# Fitting a helical minibinder to Autophagy-related protein 101

How can a small helical protein cover a greasy patch while also satisfying the charges, amides and backbone groups around it? This site on Autophagy-related protein 101 from Dacrymycetaceae spreads all of these across helices, strands and loops. Burying nonpolar surface is generally favorable, but a polar group that gives up its water needs a new partner.

Target sequence: MEPNSPITVNLDLVVERPAGKDALRALLHLILFHRLFGCIKPRTTEIFDLTLPAVDEPEIDNLVNIKIDSFWRTLESSANSRAEMVIIFSEKRTKKSWFSSNEEEIPWEKWVIDAQLATRTEPSQRNSPSNSTTRLYLQRCMQRVLEHVDEKRDAVPPIQTQTLSPFPMSITVNRVPSADPRSQPAGVRGYGR

Starting minibinder, 63 residues: MSDLMRELMSVLTKFFVTYIFATGRNEKLYEILVRALQYNFGLTEEEAKEVAKEYMEEYKAKH

Structure prediction before any mutation:
Amino acid sequence: MEPNSPITVNLDLVVERPAGKDALRALLHLILFHRLFGCIKPRTTEIFDLTLPAVDEPEIDNLVNIKIDSFWRTLESSANSRAEMVIIFSEKRTKKSWFSSNEEEIPWEKWVIDAQLATRTEPSQRNSPSNSTTRLYLQRCMQRVLEHVDEKRDAVPPIQTQTLSPFPMSITVNRVPSADPRSQPAGVRGYGR
Amino acid sequence: MSDLMRELMSVLTKFFVTYIFATGRNEKLYEILVRALQYNFGLTEEEAKEVAKEYMEEYKAKH
């Protein structure tokens, strides 16, 4: 009996220069802070007037910086000024067959960060605090992260080891096609399909 | 509680408190914080509320 598709969390942001890249970095750190499960050294970062948790581990910092650099470059180079980052957490399962044990990775949670870089023609930078749109979207995403982690706390698979990353994790950066929106309307279509 | 776990609790609580005040004292976020303290650190509900209260009072005194 196969499990359903992993739980998917969609986070949408409109980001601006100069702080947009830093906002995306902070969001990724927040997700990882809540998914690396007690084997991390914590730290705080500040962006705008917000204090956010982050992971103070060199391997994680390096991974985040590499993926956020890629994410930002993709965002800047895309004709539609959009990019997505997909984070998948999986669990290793030993599936006992008749005379052998096999390991497989079963994804249990997927995060999709859909970012759009705002045009620089907006006059808001002249007449209001810069990055007010970025700050608003970051706050909404932070709330969505916290609500999801709380709501689905019982969906986390049993932790079998106390290592830095008890769940295999993948982070992928993709271009977003210029095609019309299709699976975004009210009511999730194709979720789990 | 180990020093690392105390640091984790401090970072998590400060983050939530900053965000609670930034969103106009959002009661849903407060409830989430109290549950997170219980789940992640083994606190009772009463202990978690006391931790949250201490950090919220400290935040107000500074701002």

The binder's first helix lies against the mostly hydrophobic part of the site, while its second faces the target's charged E147, D150 and R153. Each variant is made from the best design so far, called the parent. All structures, and all gains, losses and ties in binding, are computed rather than measured.

## 1. T18S

What happens when T18S removes a methyl group from the binder's first helix?

Prediction: The variant ranks far better than the starting design and becomes the parent. T18 only grazes the target's D49 and T51, whereas S18 settles against T51 and hydrogen-bonds to its backbone. The new bond need not be the cause: shedding threonine's branched shape may itself help the helix fit beside this strand.

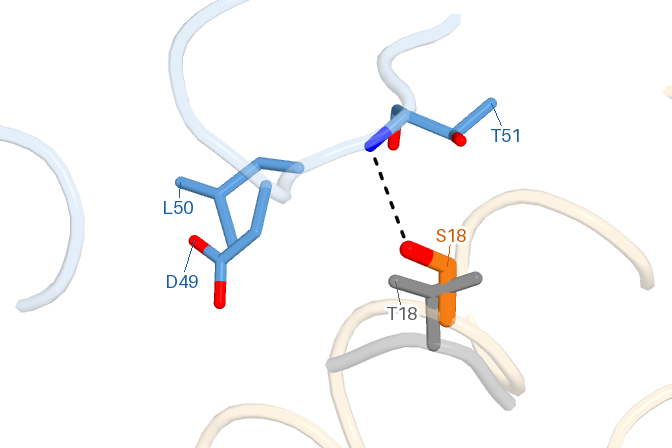
Binder change T18S, with the old side chain in gray, the new one in orange and the target's D49, L50 and T51 in blue. The close-ups each come from a single predicted structure, whose polar contacts are dashed; the discussion ignores those that don't recur across predictions.

## 2. E7F and A22N

How does the first helix take a new ring, E7F, together with a new amide, A22N?

Prediction: Predicted affinity is far lower, so the parent stays. F7 rests on the target's P42 just as E7 does. A22 skims the target's L50, R135 and Q139, while N22 hydrogen-bonds to the backbone of D49. Elsewhere, binder L8 loses contact with target I40, and S18 loses its backbone bond. The helix may be sitting differently, but neither change can be blamed alone.

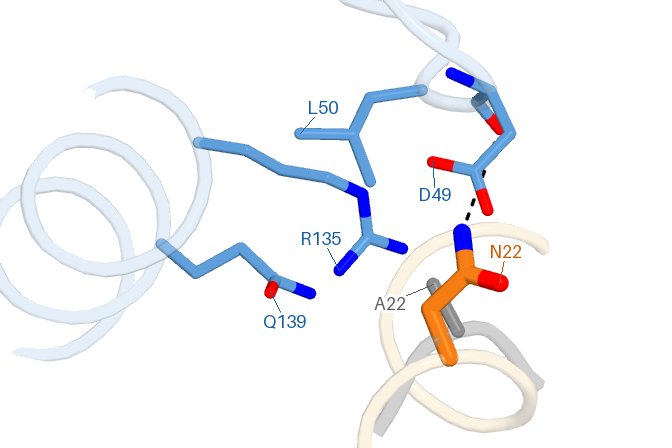
Binder change A22N near the target's D49, L50, R135 and Q139.

## 3. F16W and R35N

What follows from enlarging a ring in the first helix, F16W, while removing a charge from the second, R35N?

Prediction: This variant scores far below the parent and is dropped. In the parent, F16 touches the target's L146, and R35 forms a salt bridge with target D150 while lying near the positive R153. The variant cannot be placed reliably on the target, so its contacts are unknown. Crowding by tryptophan and loss of the salt bridge are both plausible causes.

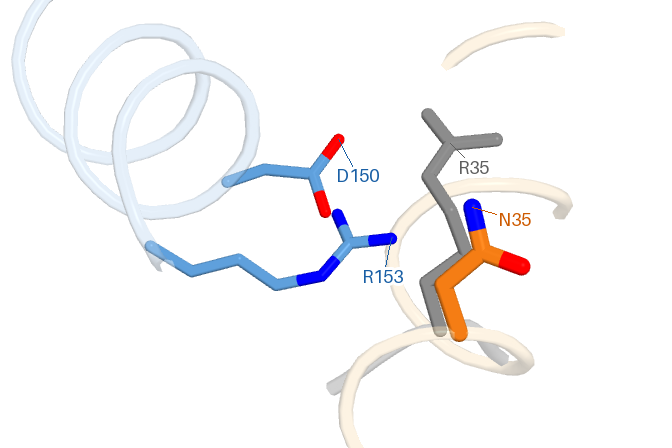
Binder change R35N with the target's D150 and R153.

## 4. E7F and R35Y

Can aromatic rings stand in for a charged residue on each helix, through E7F and R35Y?

Prediction: The variant is predicted to bind far worse, and neither change is kept. The parent sets E7 against the target's P42 and pairs R35 with target D150, but no trustworthy arrangement emerges for the variant. Tyrosine cannot form that salt bridge, which may matter. However, E7F also appears in an earlier losing pair, so the cause remains open.

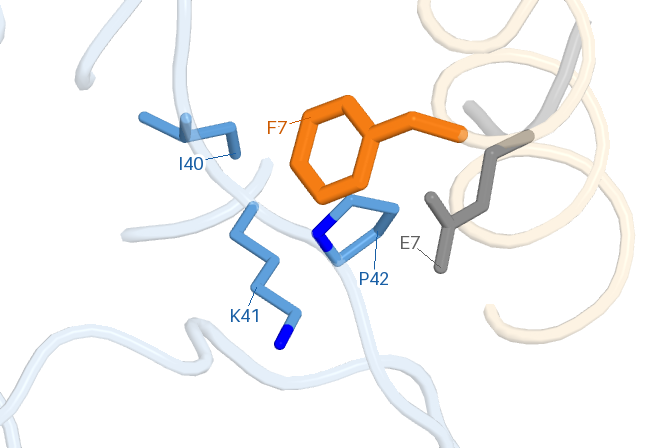
Binder change E7F, with the variant laid onto the parent's pose, beside the target's I40, K41 and P42.

## 5. L4N

Does it matter if L4N makes the start of the first helix more polar?

Prediction: Predicted affinity is about the same, and the parent is retained. L4 touches C39 in a target loop, while N4 hydrogen-bonds to the backbone of neighboring I40. Binder V11 loses contact with target T44, and S18 loses its bond to the T51 backbone. The gains and losses may cancel, or these contacts may simply be worth little.

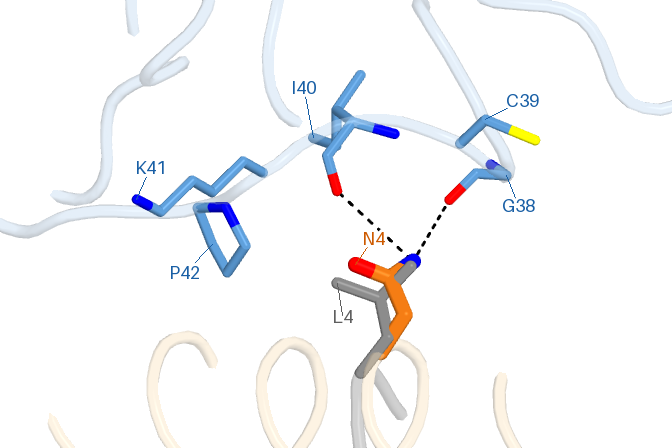
Binder change L4N alongside the target's G38, C39, I40, K41 and P42.

## 6. L4Q and R35M

What about a longer amide there, L4Q, combined with a flexible, uncharged side chain in the second helix, R35M?

Prediction: The pair ranks far worse and is discarded. The parent's L4 meets target C39 and its R35 pairs with target D150, but the variant's placement is too uncertain to compare. Since position 4 tolerates a similar amide, suspicion falls on the missing arginine, although this variant does not isolate it.

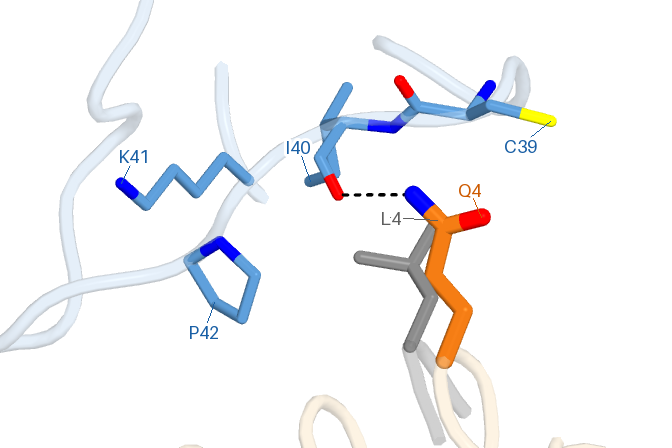
Binder change L4Q with the target's C39, I40, K41 and P42.

## 7. F15K and I32H

How does the interface respond when F15K and I32H put a polar side chain on each helix?

Prediction: Predicted affinity is far lower, and the parent stands. Its F15 nestles among the target's L30, L52, P53, M142 and L146, and its I32 lies against E147 and D150. The variant yields no dependable model of the complex. Burying a lysine charge among such nonpolar residues would probably be costly, though the histidine may also contribute.

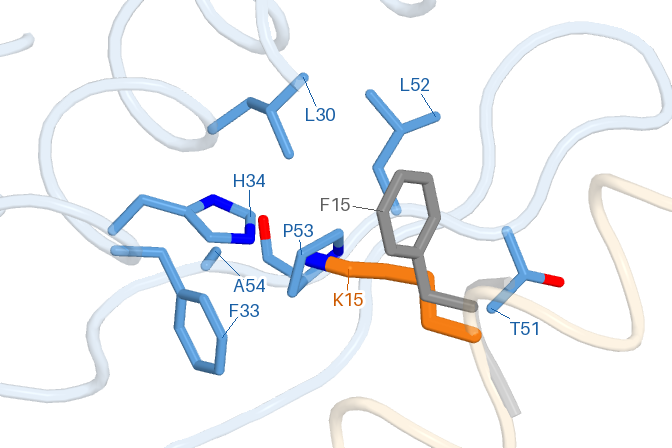
Binder change F15K, with the variant laid onto the parent's pose, among the target's L30, F33, H34, T51, L52, P53 and A54.

## 8. L8K and F16I

What comes of adding a charge, L8K, and replacing a ring, F16I, both in the first helix?

Prediction: The variant is predicted to bind better, and both changes pass into the new parent. L8 contacts the target's F33, I40 and P42. K8 gives up F33, keeps the others and hydrogen-bonds to the backbone of G38. I16 touches target L146 as F16 does.

Elsewhere, binder L4 gains contact with target I40, Y19 moves a hydrogen bond from the backbone of target Q143 to its side chain, and S18 loses its backbone bond. Lysine may suit this loop because its carbon chain can pack while its tip finds a polar partner, but the credit cannot be divided between the changes.

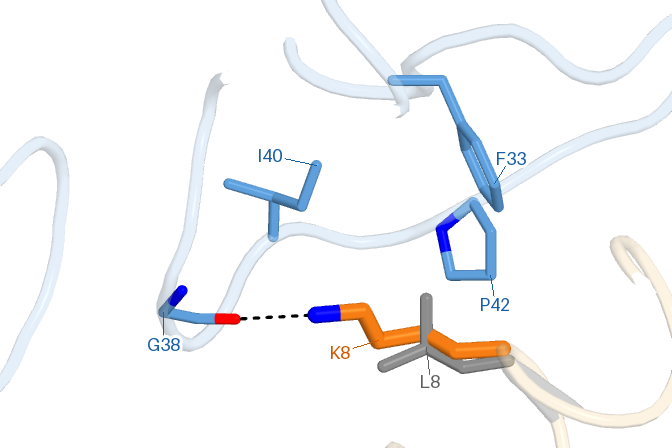
Binder change L8K beside the target's F33, G38, I40 and P42.

## 9. R35D

Binder position 35 lies near both the target's negative D150 and its positive R153. What does reversing its charge with R35D do?

Prediction: It scores far below the parent, so arginine stays. The salt bridge to D150 gives way to a close approach between negative charges. Binder Y39 gains a hydrogen bond to target R153, while K8 loses its bond to target G38. This single change suggests that complementing D150 matters more here than avoiding R153, in keeping with the earlier variants that lack R35.

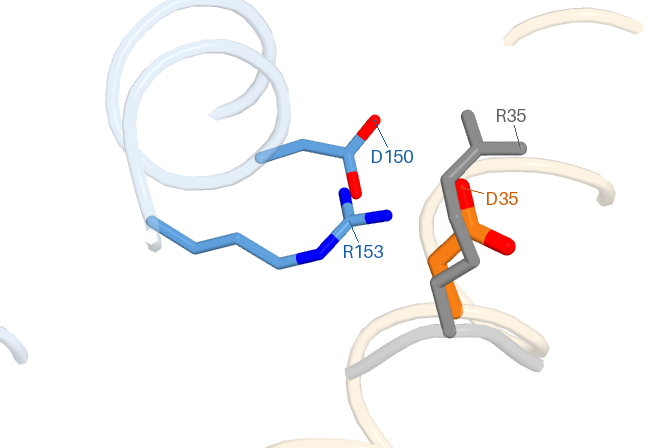
Binder change R35D next to the target's D150 and R153.

## 10. Y19L

What happens when Y19L trades a hydrogen-bonding ring in the first helix for a smaller, nonpolar side chain?

Prediction: Predicted affinity is higher, making this variant the parent. Y19 contacts the target's Q139, M142, Q143 and L146, with hydrogen bonds to Q143 and the backbone of Q139. L19 keeps only the packing against M142 and Q143. Yet other binder residues now reach the target: T23 meets Q139, L29 meets Q143, and I32 meets L146. The smaller residue may let both helices settle closer.

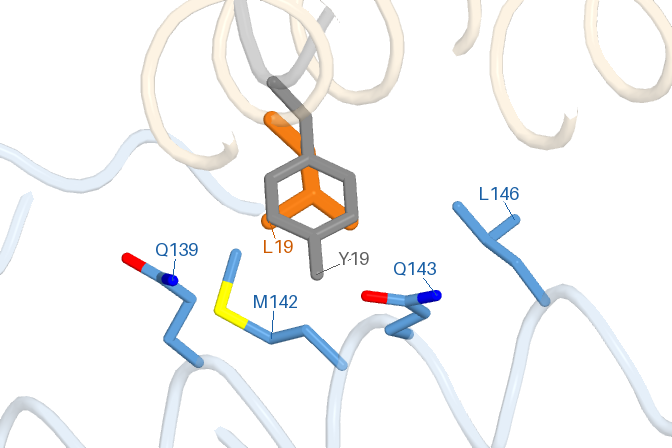
Binder change Y19L against the target's Q139, M142, Q143 and L146.

## 11. V11I

Does one more carbon in the first helix, V11I, make a difference?

Prediction: The variant ranks about level with the parent, which keeps its valine. Both side chains touch the target's P42, R43 and P53, but isoleucine exchanges F33 for T44. Binder L19 also picks up target Q139. The extra bulk seems to redistribute packing without improving it.

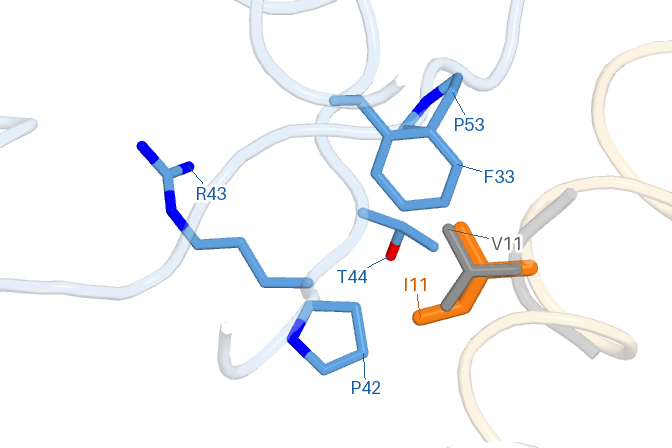
Binder change V11I among the target's F33, P42, R43, T44 and P53.

## 12. L29H

What does a polar ring in the second helix, L29H, bring?

Prediction: The variant is predicted to bind about as well as the parent and is not adopted. H29 preserves leucine's contact with target Q143 and adds a hydrogen bond to E147. The binder's F15, L19 and T23 gain contacts with the target's H34, L146 and Q143, respectively. These additions do not explain the tie, though a surface hydrogen bond often just replaces one to water.

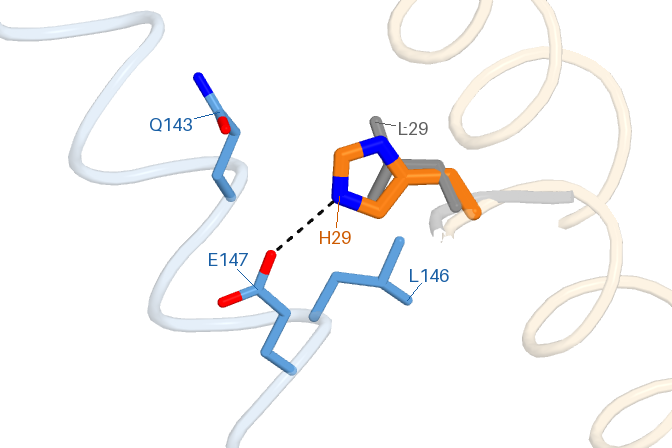
Binder change L29H facing the target's Q143, L146 and E147.

## 13. L12I and L29F

How does reshaping a hydrophobic residue on each helix, with L12I and L29F, play out?

Prediction: Predicted affinity is essentially unchanged, and both leucines stay. I12 touches target F33 just as L12 does, while F29 extends beyond target Q143 to L146 and E147. Binder V11 gains target T44, F15 gains H34, and T23 shifts from Q139 to Q143. The broader contact brings no evident benefit, for reasons the structure leaves unclear.

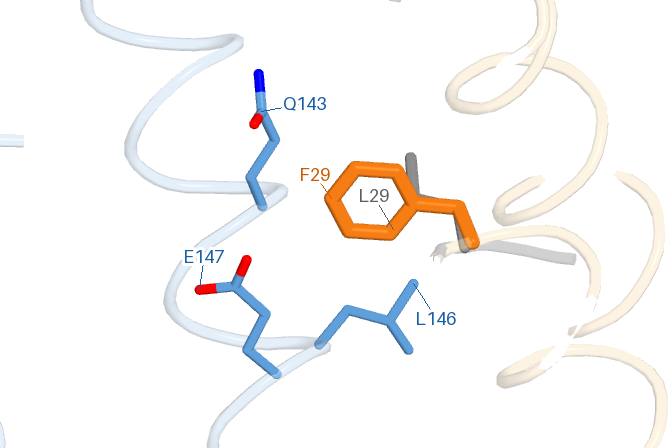
Binder change L29F with the target's Q143, L146 and E147.

## 14. L29Y and N40D

What if the second helix takes on a hydroxyl-bearing ring, L29Y, and a negative charge, N40D?

Prediction: The variant scores about even with the parent, so neither change is carried forward. Where L29 simply touches target Q143, Y29 packs against and hydrogen-bonds to both Q143 and E147. D40 turns the hydrogen bond between N40 and target R153 into a salt bridge. Again, binder F15 gains target H34 and T23 moves from Q139 to Q143. The cost of stripping water from these polar groups may offset their new pairings.

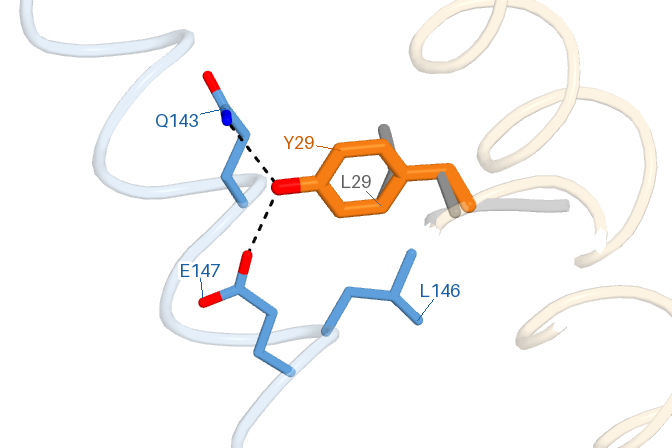
Binder change L29Y beside the target's Q143, L146 and E147.

## 15. S18N

How does an amide compare with a hydroxyl when S18N is made in the first helix?

Prediction: The two rank about the same, and serine stays. In this parent S18 only brushes the target's T51, whereas N18 rests against it and forms a hydrogen bond. Like serine, asparagine has no branch at its beta carbon. The tie fits the idea that T18S helps through shape more than through a particular hydrogen bond.

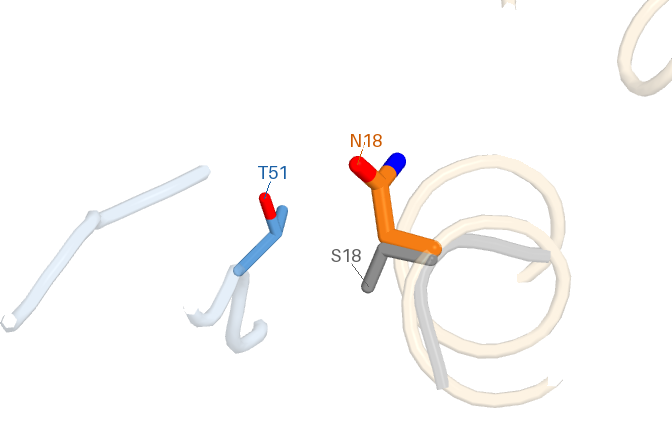
Binder change S18N next to the target's T51.

## What the target wants from a binder

The best design is variant 10, which carries L8K, F16I, T18S and Y19L. It ranks far better than the starting design, and its interface is predicted with confidence.

Final sequence: MSDLMREKMSVLTKFIVSLIFATGRNEKLYEILVRALQYNFGLTEEEAKEVAKEYMEEYKAKH

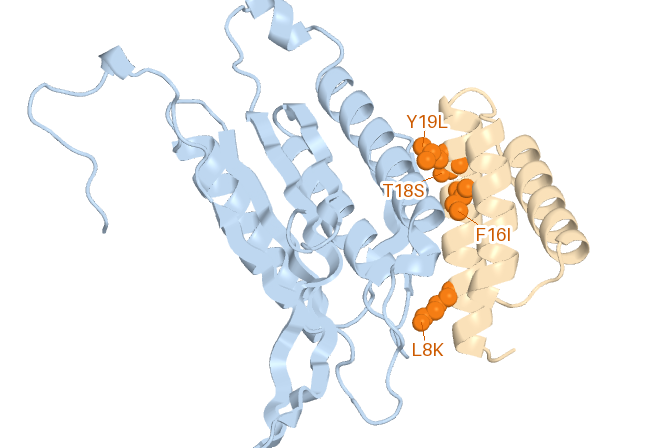
The whole final complex, with the target in pale blue, the binder in pale orange and the side chains that differ from the start as orange spheres.

The predictions favor a first helix with a hydrophobic face. Binder F15 sits among the target's L30, L52, P53, M142 and L146, supported by V11 and L12 against F33 and by I16 against L146. Leucine is favored over tyrosine at position 19, and serine over threonine at 18, where asparagine serves about as well. Lysine at 8 reaches the backbone of the target's loop, although its benefit is seen only together with isoleucine at 16.

On the second helix, the predictions favor positive charge opposite the target's acids, most clearly R35 against D150. Binder K28 pairs with target E147 and Y39 rests on R153, but neither is varied. I32 supplies nonpolar packing, while position 29 accepts leucine or any of the rings tried.

The predictions argue against replacing R35, especially with an acid, and more tentatively against putting a charge at position 15. E7F, F16W, A22N and I32H also deserve caution, though each appears only in paired changes. Extra hydrogen bonds around positions 4, 18 and 29 leave predicted affinity about where it is, so the modelled priorities are a well-fitted hydrophobic face and the charge pair with the target's D150.